# Antibody variants against an Acinetobacter DUF1311 protein

The surface this antibody Fv covers is a loop and the helices beside it, on a DUF1311 domain-containing protein from Acinetobacter. Every structure here is generated by a model, and every effect on binding is predicted from those structures, not measured.

Target sequence: MKLADWGCCLLGLVSTSTFAMGYSSDYISCMNSAQSSTEQAALCMKAELKQQTKRYEYFADIHVKALVKEKRKAQEKINEKWLTLRDEHCLIKNVKLSVGHASKYYSCALKKTQAQADLLEKQAYKYR

Starting Fv: VH: EVTLKESGPALVKPTQTLTLTCTFSGFSLSTSDIGVGWIRQPPGKALEWLANIWWNDGKNYNPSLKNRLTISKDTSKNQVVLTMTNMDPVDTATYYCARYGDDEDVVWGQGTMVTVSS VL: DIQMTQSPSSLSASVGDRVTITCLASEDIFLFLAWYQQKPGKAPKLLIVAAKRLQSGVPSRFSGSGSGTDYTLTISSLQPEDFATYYCQQNFFEEWTFGGGTKVEIK

Predicted structure:
């Protein structure tokens, strides 16, 4: 019985950065576990927003690198402004001291960011 | 004019349950986006938020006290009630209620001192 | 749990001085920050909402600034009636958090 060879190969395959279209399986599982808990659902959305923002940044950088050198810095500013505009759109600007400011923000930002990351990922396949 | 007044016992023994009532006038807790909260302040110490209740019966609690607190409202009586179980001398404080309005203002009651001792 | 760190814990200043008080959040609160003034034996008074918006009747020498995790209350020319303790408070998350307070003493 040869057990010595599997350990070496498994350690060599640890670091791949793969994103899937749409929401992550962790998010789906988290939301299913939250059921009717608005507090727990907000935590699920917060975690997924962090992941989808990383996904957006990854494919936005691929877009930048597909440009000629002279256009890259301008595109980087556009990508940063997109995140600022997302937040300006999704943040409640009135001073209501109501329940769910964080929940409303995370829901809005997650929907927009996931959709934009899907768009950028589709476009990245065209650069190959 | 918006006013709030806290009422309840001035003295509570350890392990007892504290019940505080906030009686208010000049607004209705059935009005959209209005809330009432409870805040306490031990003598010489910082403000500590306890709980909020909103017009839609939404509720928020301080996570470190969540298992000891219950907030409720009676909109017809213009009252909000806070219940805090298992009182301890460290819970000695002035207890405030406050209204959070859609007018960008917070109106506080005068506060009520609650002492927890044998 | 969101942490709100307020500094300094106390300060002494003279009438006419510019006073600056800082509040640091453990994570982004997106301008959902209020400033309160409390005088001894009184309930707190709201000064600023949304980090920068001055409440009606509050003197223009008070101002708020900041974004993200870093926020500042400034009194441009300290007056005798400004002797008080000041608190920041975040209201972005469902749990609300006050800072530890800053006691401003007049020299």
């Amino acid at each position: 019985m040869k057990l010595a060879d599997w350990g070496c190969c498994l350690l060599g395959l640890v670091s791949t950065s793969t994103f899937a279209m749409g929401y992550s399986s962790d998010y789906i599982s988290c939301m299913n576990s939250a059921q009717s808990s608005t507090e727990q659902a907000a935590l699920c959305m917060k975690a997924e927003l962090k992941q989808q923002t990383k996904r957006y940044e990854y494919f936005a950088d691929i877009h930048v690198k597909a440009l000629v050198k002279e256009k890259r810095k301008a595109q980087e500013k556009i990508n940063e402004k997109w995140l600022t505009l997302r937040d300006e759109h999704c943040l409640i600007k009135n001073v209501k001291l109501s329940v769910g400011h964080a929940s409303k923000y995370y829901s809005c930002a997650l929907k927009k960011t996931q959709a934009q990351a899907d768009l950028l990922e589709k476009q990245a396949y065209k650069y190959r | 004019e918006v006013t709030l007044k806290e009422s309840g016992p001035a003295l509570v023994k350890p392990t007892q349950t504290l019940t505080l009532t906030c009686t208010f006038s000049g607004f209705s807790l059935s009005t959209s986006d209005i809330g009432v909260g409870w805040i306490r302040q031990p003598p010489g110490k910082a403000l500590e938020w306890l709980a909020n209740i909103w017009w839609n019966d939404g509720k928020n609690y301080n996570p470190s006290l969540k298992n000891r607190l219950t907030i409720s409202k009676d909109t017809s009586k213009n009252q909000v009630v806070l219940t805090m179980t298992n009182m301890d001398p460290v819970d000695t404080a002035t207890y405030y209620c406050a209204r959070y309005g859609d007018d960008e203002d917070v109106v506080w009651g005068q506060g009520t001192m609650v002492t927890v001792s044998s | 749990d969101i942490q709100m760190t307020q500094s300094p814990s106390s300060l002494s200043a003279s009438v006419g001085d510019r006073v600056t008080i800082t509040c640091l959040a453990s994570e982004d609160i997106f301008l959902f920050l209020a400033w309160y003034q409390q005088k001894p034996g009184k309930a707190p008074k709201l000064l600023i909402v949304a980090a920068k918006r001055l409440q009606s009747g509050v003197p223009s020498r008070f101002s708020g600034s900041g974004s993200g995790t870093d926020y500042t209350l400034t009194i441009s020319s300290l007056q005798p009636e400004d002797f008080a303790t000041y608190y920041c408070q975040q209201n972005f998350f469902e749990e609300w958090t006050f800072g530890g307070g800053t006691k401003v003493e007049i020299k």

Antibody residues carry H: for the heavy chain or L: for the light chain, and target residues have no prefix. Numbering is sequential along each chain. Each variant is made from, and compared with, the best design so far, called the template.

## 1. F to R at position L:92

Q: The starting design has no reliable pose, so the contacts of L:F92 in CDR-L3 are unknown. Would a variant with arginine here bind less well?

A: Yes, it is predicted to bind less well. An aromatic ring gives way to a flexible, charged side chain, but this pose is also uncertain and offers no explanation.

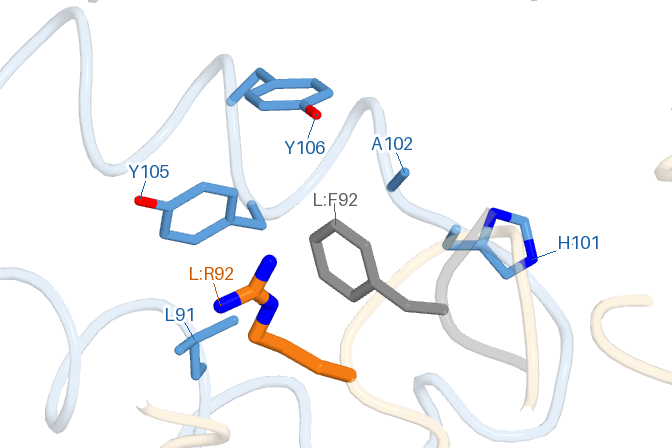
F to R at position L:92, with the old side chain gray, the new one orange, and target residues L91, H101, A102, Y105 and Y106 blue. The close-ups each come from a single predicted structure, whose polar contacts are dashed; the text goes by what most predictions agree on, which may be fewer bonds.

## 2. A to L at position L:50

Q: Imagine changing only L:A50, a CDR-L2 residue whose partners are unclear, to leucine. How would affinity compare?

A: Predicted affinity is lower than the template's. There may be too little room for the larger side chain, though no dependable pose supports that guess.

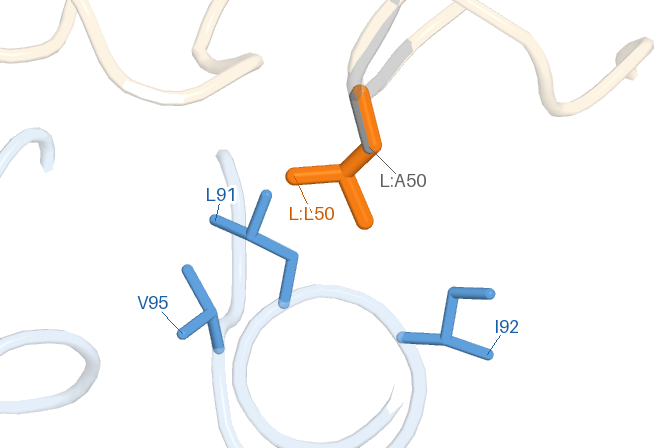
A to L at position L:50 near L91, I92 and V95, with the old binder laid onto the new pose.

## 3. F to Y at position L:92

Q: Gain, loss or no change from tyrosine in place of L:F92, whose contacts remain undefined?

A: A predicted loss. Tyrosine keeps the ring and adds only a hydroxyl, and the complex is too uncertain to show why that matters.

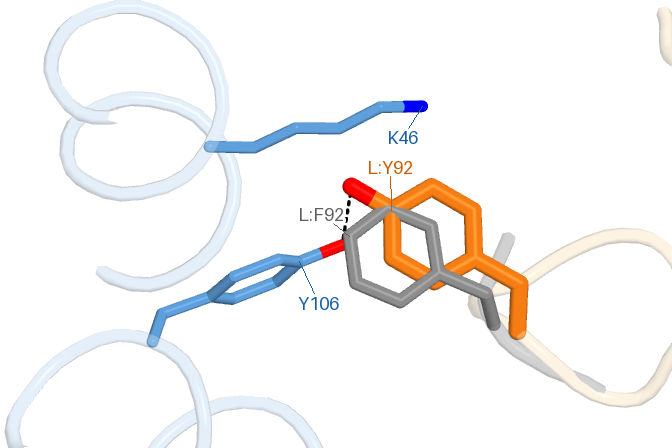
F to Y at position L:92 near K46 and Y106, with the old binder overlaid on the new pose.

## 4. F to M at position L:92

Q: Without knowing what L:F92 touches, would I regret ordering methionine there?

A: Probably, as computed binding gets worse. Methionine is hydrophobic but lacks the ring's flat, rigid shape. Its contacts cannot be assigned.

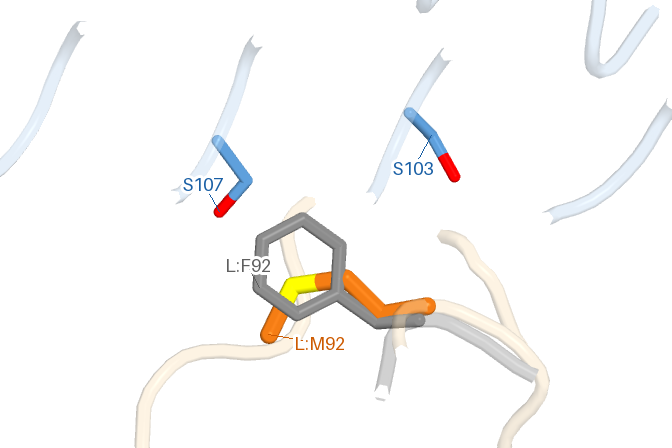
F to M at position L:92 near S103 and S107, with the old binder overlaid on the new pose.

## 5. F to I at position L:92

Q: Would isoleucine in place of that same phenylalanine bind the target less well?

A: Yes, according to the prediction. Isoleucine branches close to the backbone and fills space differently, but the pose is again too doubtful to supply a cause.

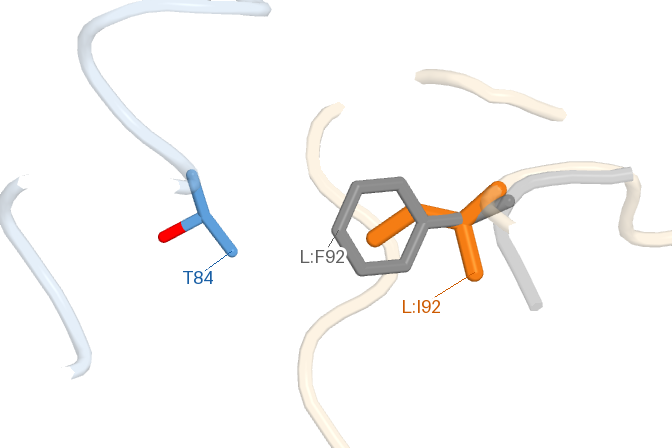
F to I at position L:92 near T84, with the old binder overlaid on the new pose.

## 6. F to L at position L:92

Q: Suppose L:F92, still without known partners, becomes leucine. How would affinity compare?

A: It is expected to be lower, so the starting design remains the template. No trustworthy pose emerges, but the methionine, isoleucine and leucine results suggest that hydrophobicity alone is not enough here.

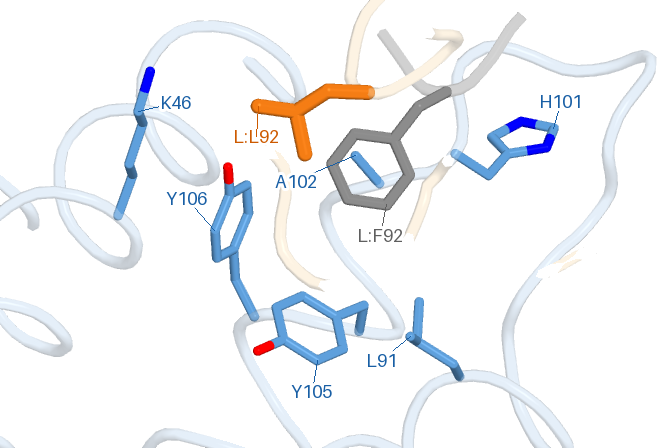
F to L at position L:92, shown with K46, L91, H101, A102, Y105 and Y106.

## 7. N to Y at position H:60

Q: H:N60 lies in CDR-H2 and has no assignable contacts. Gain, loss or no change from tyrosine?

A: A large predicted gain, and this variant becomes the template. The Fv now has a credible pose, with H:Y60 resting against E39 on a target helix and V99 on the loop. The ring plausibly bridges the two with a broad surface that the short, polar asparagine cannot offer.

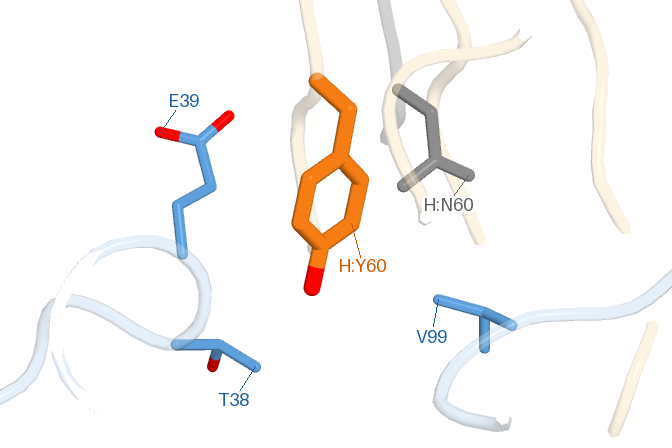
N to Y at position H:60, shown with T38, E39 and V99.

## 8. E to D at position H:104

Q: H:E104 in CDR-H3 only grazes N94, V95 and K96. Is aspartate there something I'd regret ordering?

A: Not really: predicted binding is about the same, and the template stays. The shorter acid makes no lasting contact with the target, and H:Y60 comes off E39. The glutamate's light contacts probably contribute little.

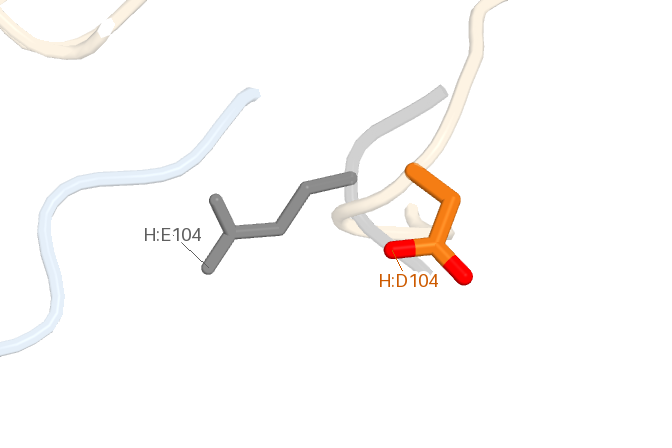
E to D at position H:104, with the old binder overlaid on the new pose and no target residue close enough to draw.

## 9. F to G at position L:92 and E to D at position L:94

Q: In this template L:F92 nestles against H101, A102, Y105 and Y106, and its backbone hydrogen-bonds to that of A102. Nearby, L:E94 hydrogen-bonds to the backbone of G100. Would glycine and aspartate, respectively, bind less well?

A: Yes, modelled binding is weaker. The pose shifts, leaving L:G92 without a steady partner, while L:D94 meets L43 and forms a salt bridge with K46. L:E27 trades its bridge with K46 for one with K50, H:Y60 leaves V99, and L:F30 leaves L91. Removing the ring may unseat the binder, but the two mutations cannot be judged separately.

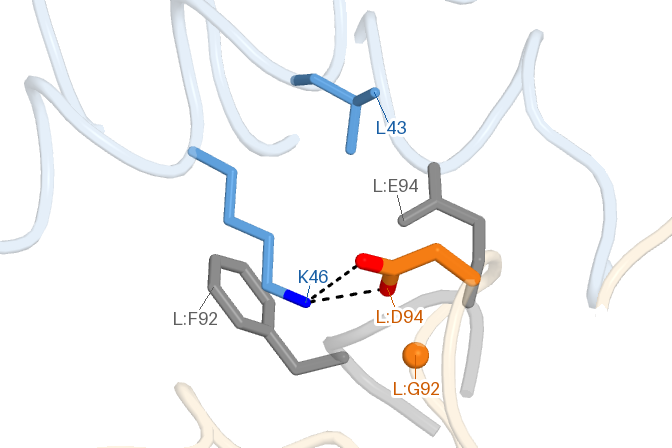
F to G at position L:92 and E to D at position L:94 near L43 and K46, with the old binder overlaid on the new pose.

## 10. F to Y at position L:30

Q: L:F30 in CDR-L1 lies against L91 and Y105. If tyrosine there were the only difference, how would affinity compare?

A: Predicted affinity is comparable, and the template is kept. L:Y30 touches the same residues, so the ring seems to do the work, with the hydroxyl merely tolerated.

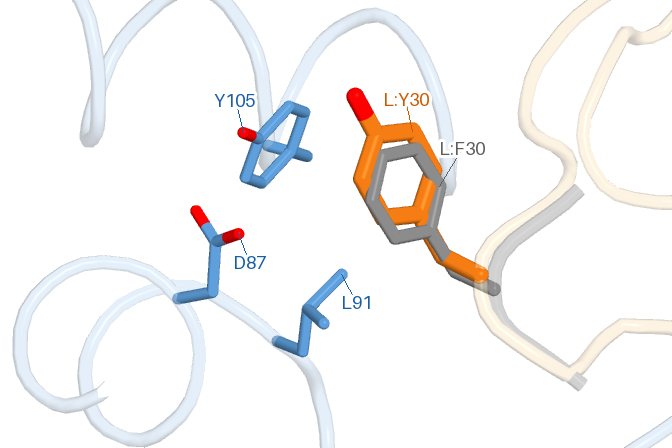
F to Y at position L:30, shown with D87, L91 and Y105.

## 11. N to F at position L:91

Q: L:N91 in CDR-L3 hydrogen-bonds to the backbone of K96 and touches L97. Gain, loss or no change from phenylalanine?

A: A predicted gain, making this the new template. L:F91 gives up the hydrogen bond and lies along V95, K96 and L97. Covering the nonpolar parts of this stretch of loop probably repays the lost bond.

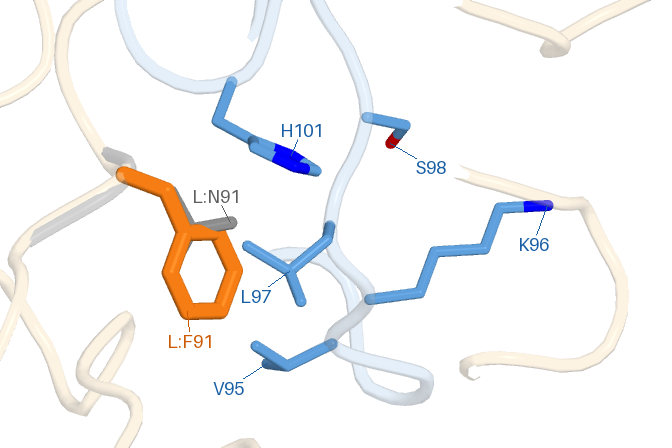
N to F at position L:91, shown with V95, K96, L97, S98 and H101.

## 12. F to N at position L:92

Q: L:F92 still sits against H101, A102, Y105 and Y106, with its backbone bond to A102. Would I regret ordering asparagine there?

A: Probably, since predicted binding gets far worse. L:N92 only brushes K46 and L97, and the binder shifts. Both H:W54 and H:Y60 lose V99, and H:D33 loses its salt bridge with K96. New heavy-chain hydrogen bonds to E39 and K96 apparently cannot compensate. A small amide is likely a poor substitute for a ring fitted to this helix face.

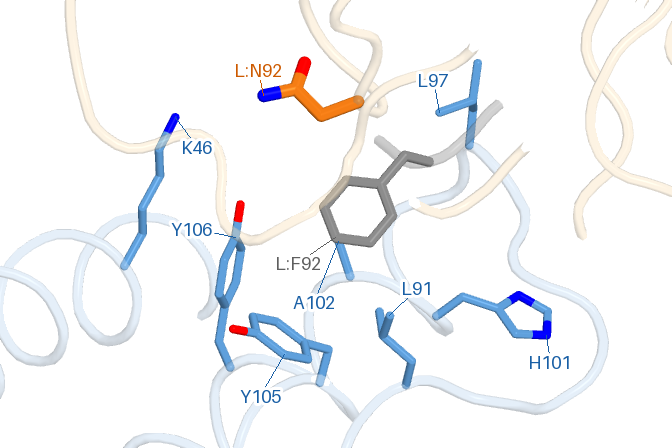
F to N at position L:92, shown with K46, L97, H101, A102, Y105 and Y106.

## 13. W to Y at position H:55 and F to L at position L:93

Q: H:W55 in CDR-H2 contacts V99, and L:F93 in CDR-L3 contacts A102. Would a variant with tyrosine and leucine, respectively, bind less well?

A: No, it is predicted to bind about as well, and the template stands. H:Y55 just reaches V99, and L:L93 skims A102 and Y106. L:E94 comes off V99, while H:G101 gains a backbone-to-backbone hydrogen bond with L97. Both positions may tolerate smaller side chains, or the new bond may offset looser packing.

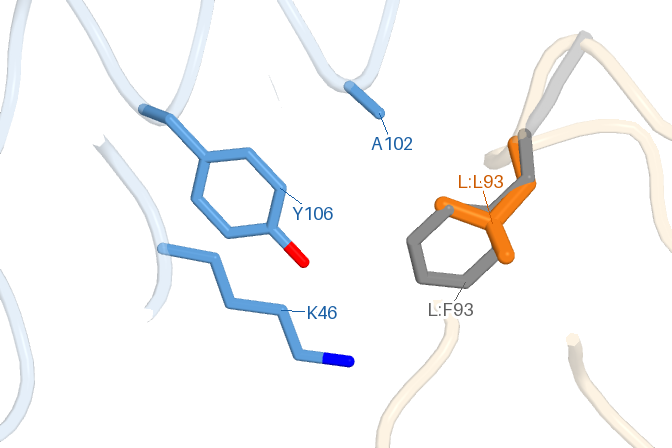
F to L at position L:93, shown with K46, A102 and Y106.

## 14. E to R at position L:27 and W to Y at position L:96

Q: L:E27 in CDR-L1 forms a salt bridge with K46, and L:W96 in CDR-L3 presses on L97. Imagine arginine at the first and tyrosine at the second. How would affinity compare?

A: Computed affinity is far lower, and the binder can no longer be placed reliably. Arginine could repel K46, and the smaller ring could leave L97 less covered. Either or both may be responsible.

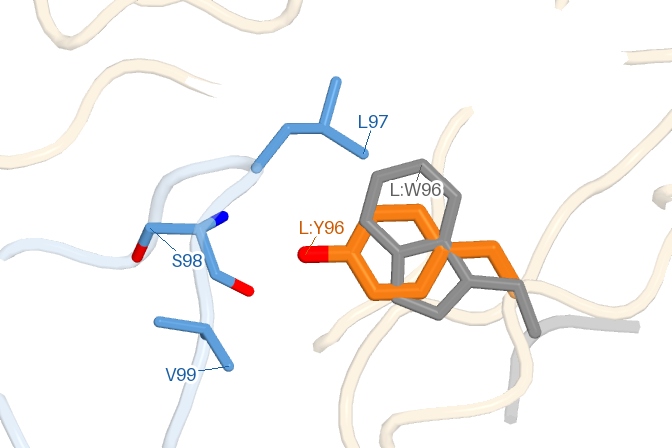
W to Y at position L:96 near L97, S98 and V99, with the variant laid onto the template's pose.

## 15. W to P at position H:54 and E to Q at position L:94

Q: H:W54 in CDR-H2 covers S98 and V99, while L:E94 touches V99 and hydrogen-bonds to the G100 backbone. Gain, loss or no change from proline and glutamine, respectively?

A: A large predicted loss. H:P54 keeps only V99, and L:Q94 rests on E39 without the G100 bond. H:W55 loses V99 and H:Y60 loses E39, although CDR-H3 gains contacts with L97 and S98. Proline removes a broad ring and may distort CDR-H2, and the neutral amide may hold the target backbone less well than an acid. Their shares of the loss are unknown.

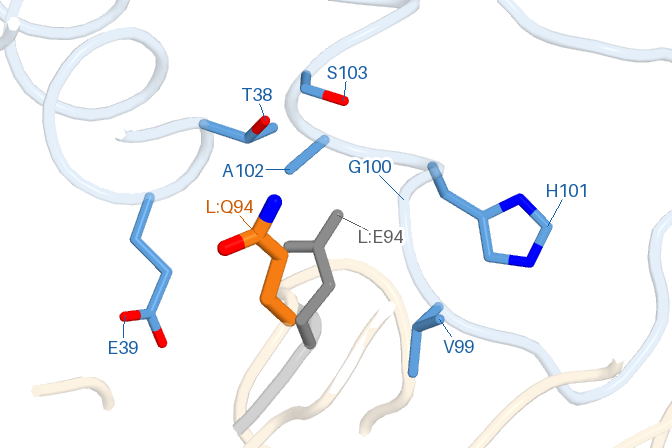
E to Q at position L:94, shown with E39, V99, G100 and neighboring target residues.

## 16. F to V at position L:92

Q: Given that L:F92 contacts H101, A102, Y105 and Y106, is valine there something I'd regret ordering?

A: Probably, as binding is expected to worsen. L:V92 makes only glancing contact with H101 and A102, without the backbone bond. The pose shifts, taking H:Y60 off E39 and V99 and moving L:F30 from L91 to K46. Valine seems too short to reach the tyrosines, consistent with a site that prefers phenylalanine's particular shape.

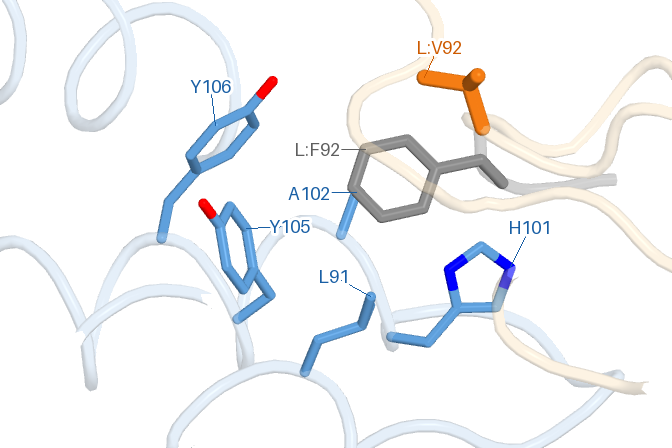
F to V at position L:92, shown with L91, H101, A102, Y105 and Y106.

## 17. E to D at positions H:104 and L:94

Q: In this template H:E104 lies against K96, while L:E94 touches V99 and bonds to the G100 backbone. Would aspartate at both positions bind less well?

A: No, it is predicted to bind better, and it becomes the template. L:D94 keeps both interactions, H:D104 lightly touches V95, K96 and L97, and H:D33 loses its salt bridge with K96. These contacts do not explain the gain.

A shorter acid at L:94 might hold the same bond with less flexibility to give up. However, that mutation is never tested alone, and the neutral result at H:104 comes from an earlier template, so the credit belongs to the pair.

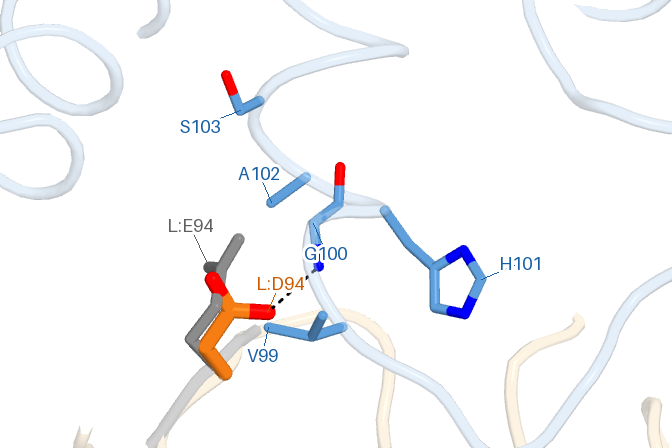
E to D at position L:94, shown with V99, G100, H101, A102 and S103.

## The resulting design

Variant 17 is the best overall, with a confidently modelled interface and far better predicted binding than the start. It carries N to Y at position H:60, N to F at position L:91, and E to D at positions H:104 and L:94.

Final Fv: VH: EVTLKESGPALVKPTQTLTLTCTFSGFSLSTSDIGVGWIRQPPGKALEWLANIWWNDGKYYNPSLKNRLTISKDTSKNQVVLTMTNMDPVDTATYYCARYGDDDDVVWGQGTMVTVSS VL: DIQMTQSPSSLSASVGDRVTITCLASEDIFLFLAWYQQKPGKAPKLLIVAAKRLQSGVPSRFSGSGSGTDYTLTISSLQPEDFATYYCQQFFFDEWTFGGGTKVEIK

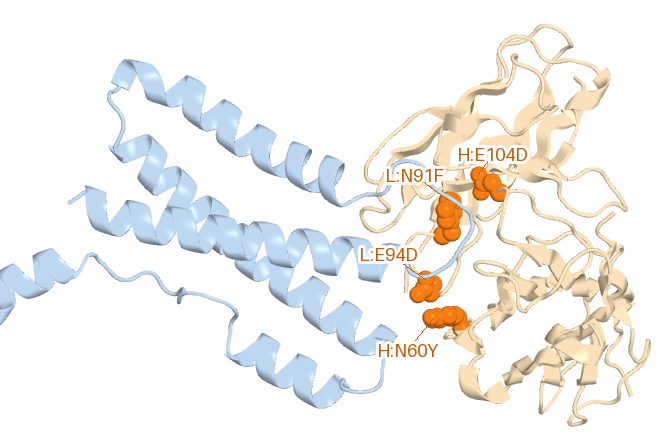
The whole final complex, with the target pale blue, the binder pale orange, and side chains that differ from the start as orange spheres.

## What this target wants from a binder

The predictions favor aromatic side chains around the target loop's hydrophobic residues. H:W54, H:W55 and H:Y60 gather on V99. L:F91 and L:W96 cover L97, helped by framework residues L:L46 and L:V49, while L:F32 and the small L:A50 meet V95. Both gains traceable to single mutations replace an asparagine with a ring, at H:60 and L:91.

On the helix bearing H101, A102, Y105 and Y106, they favor phenylalanine at L:92. Every replacement tried fares worse, even tyrosine, although several of those comparisons lack a reliable pose. L:30 accepts either ring, and H:55 and L:93 together tolerate somewhat smaller side chains.

The favored polar contacts are an acid at L:27 facing K46, L:R53 bonding to the V95 backbone, and an acid at L:94 bonding to the G100 backbone, preferably aspartate paired with aspartate at H:104.

The predictions argue against replacing L:F92 or putting leucine at L:50. They also strongly disfavor arginine at L:27 combined with tyrosine at L:96, and proline at H:54 combined with glutamine at L:94. Each of those pairs removes both a tryptophan and an acid from the modelled interface.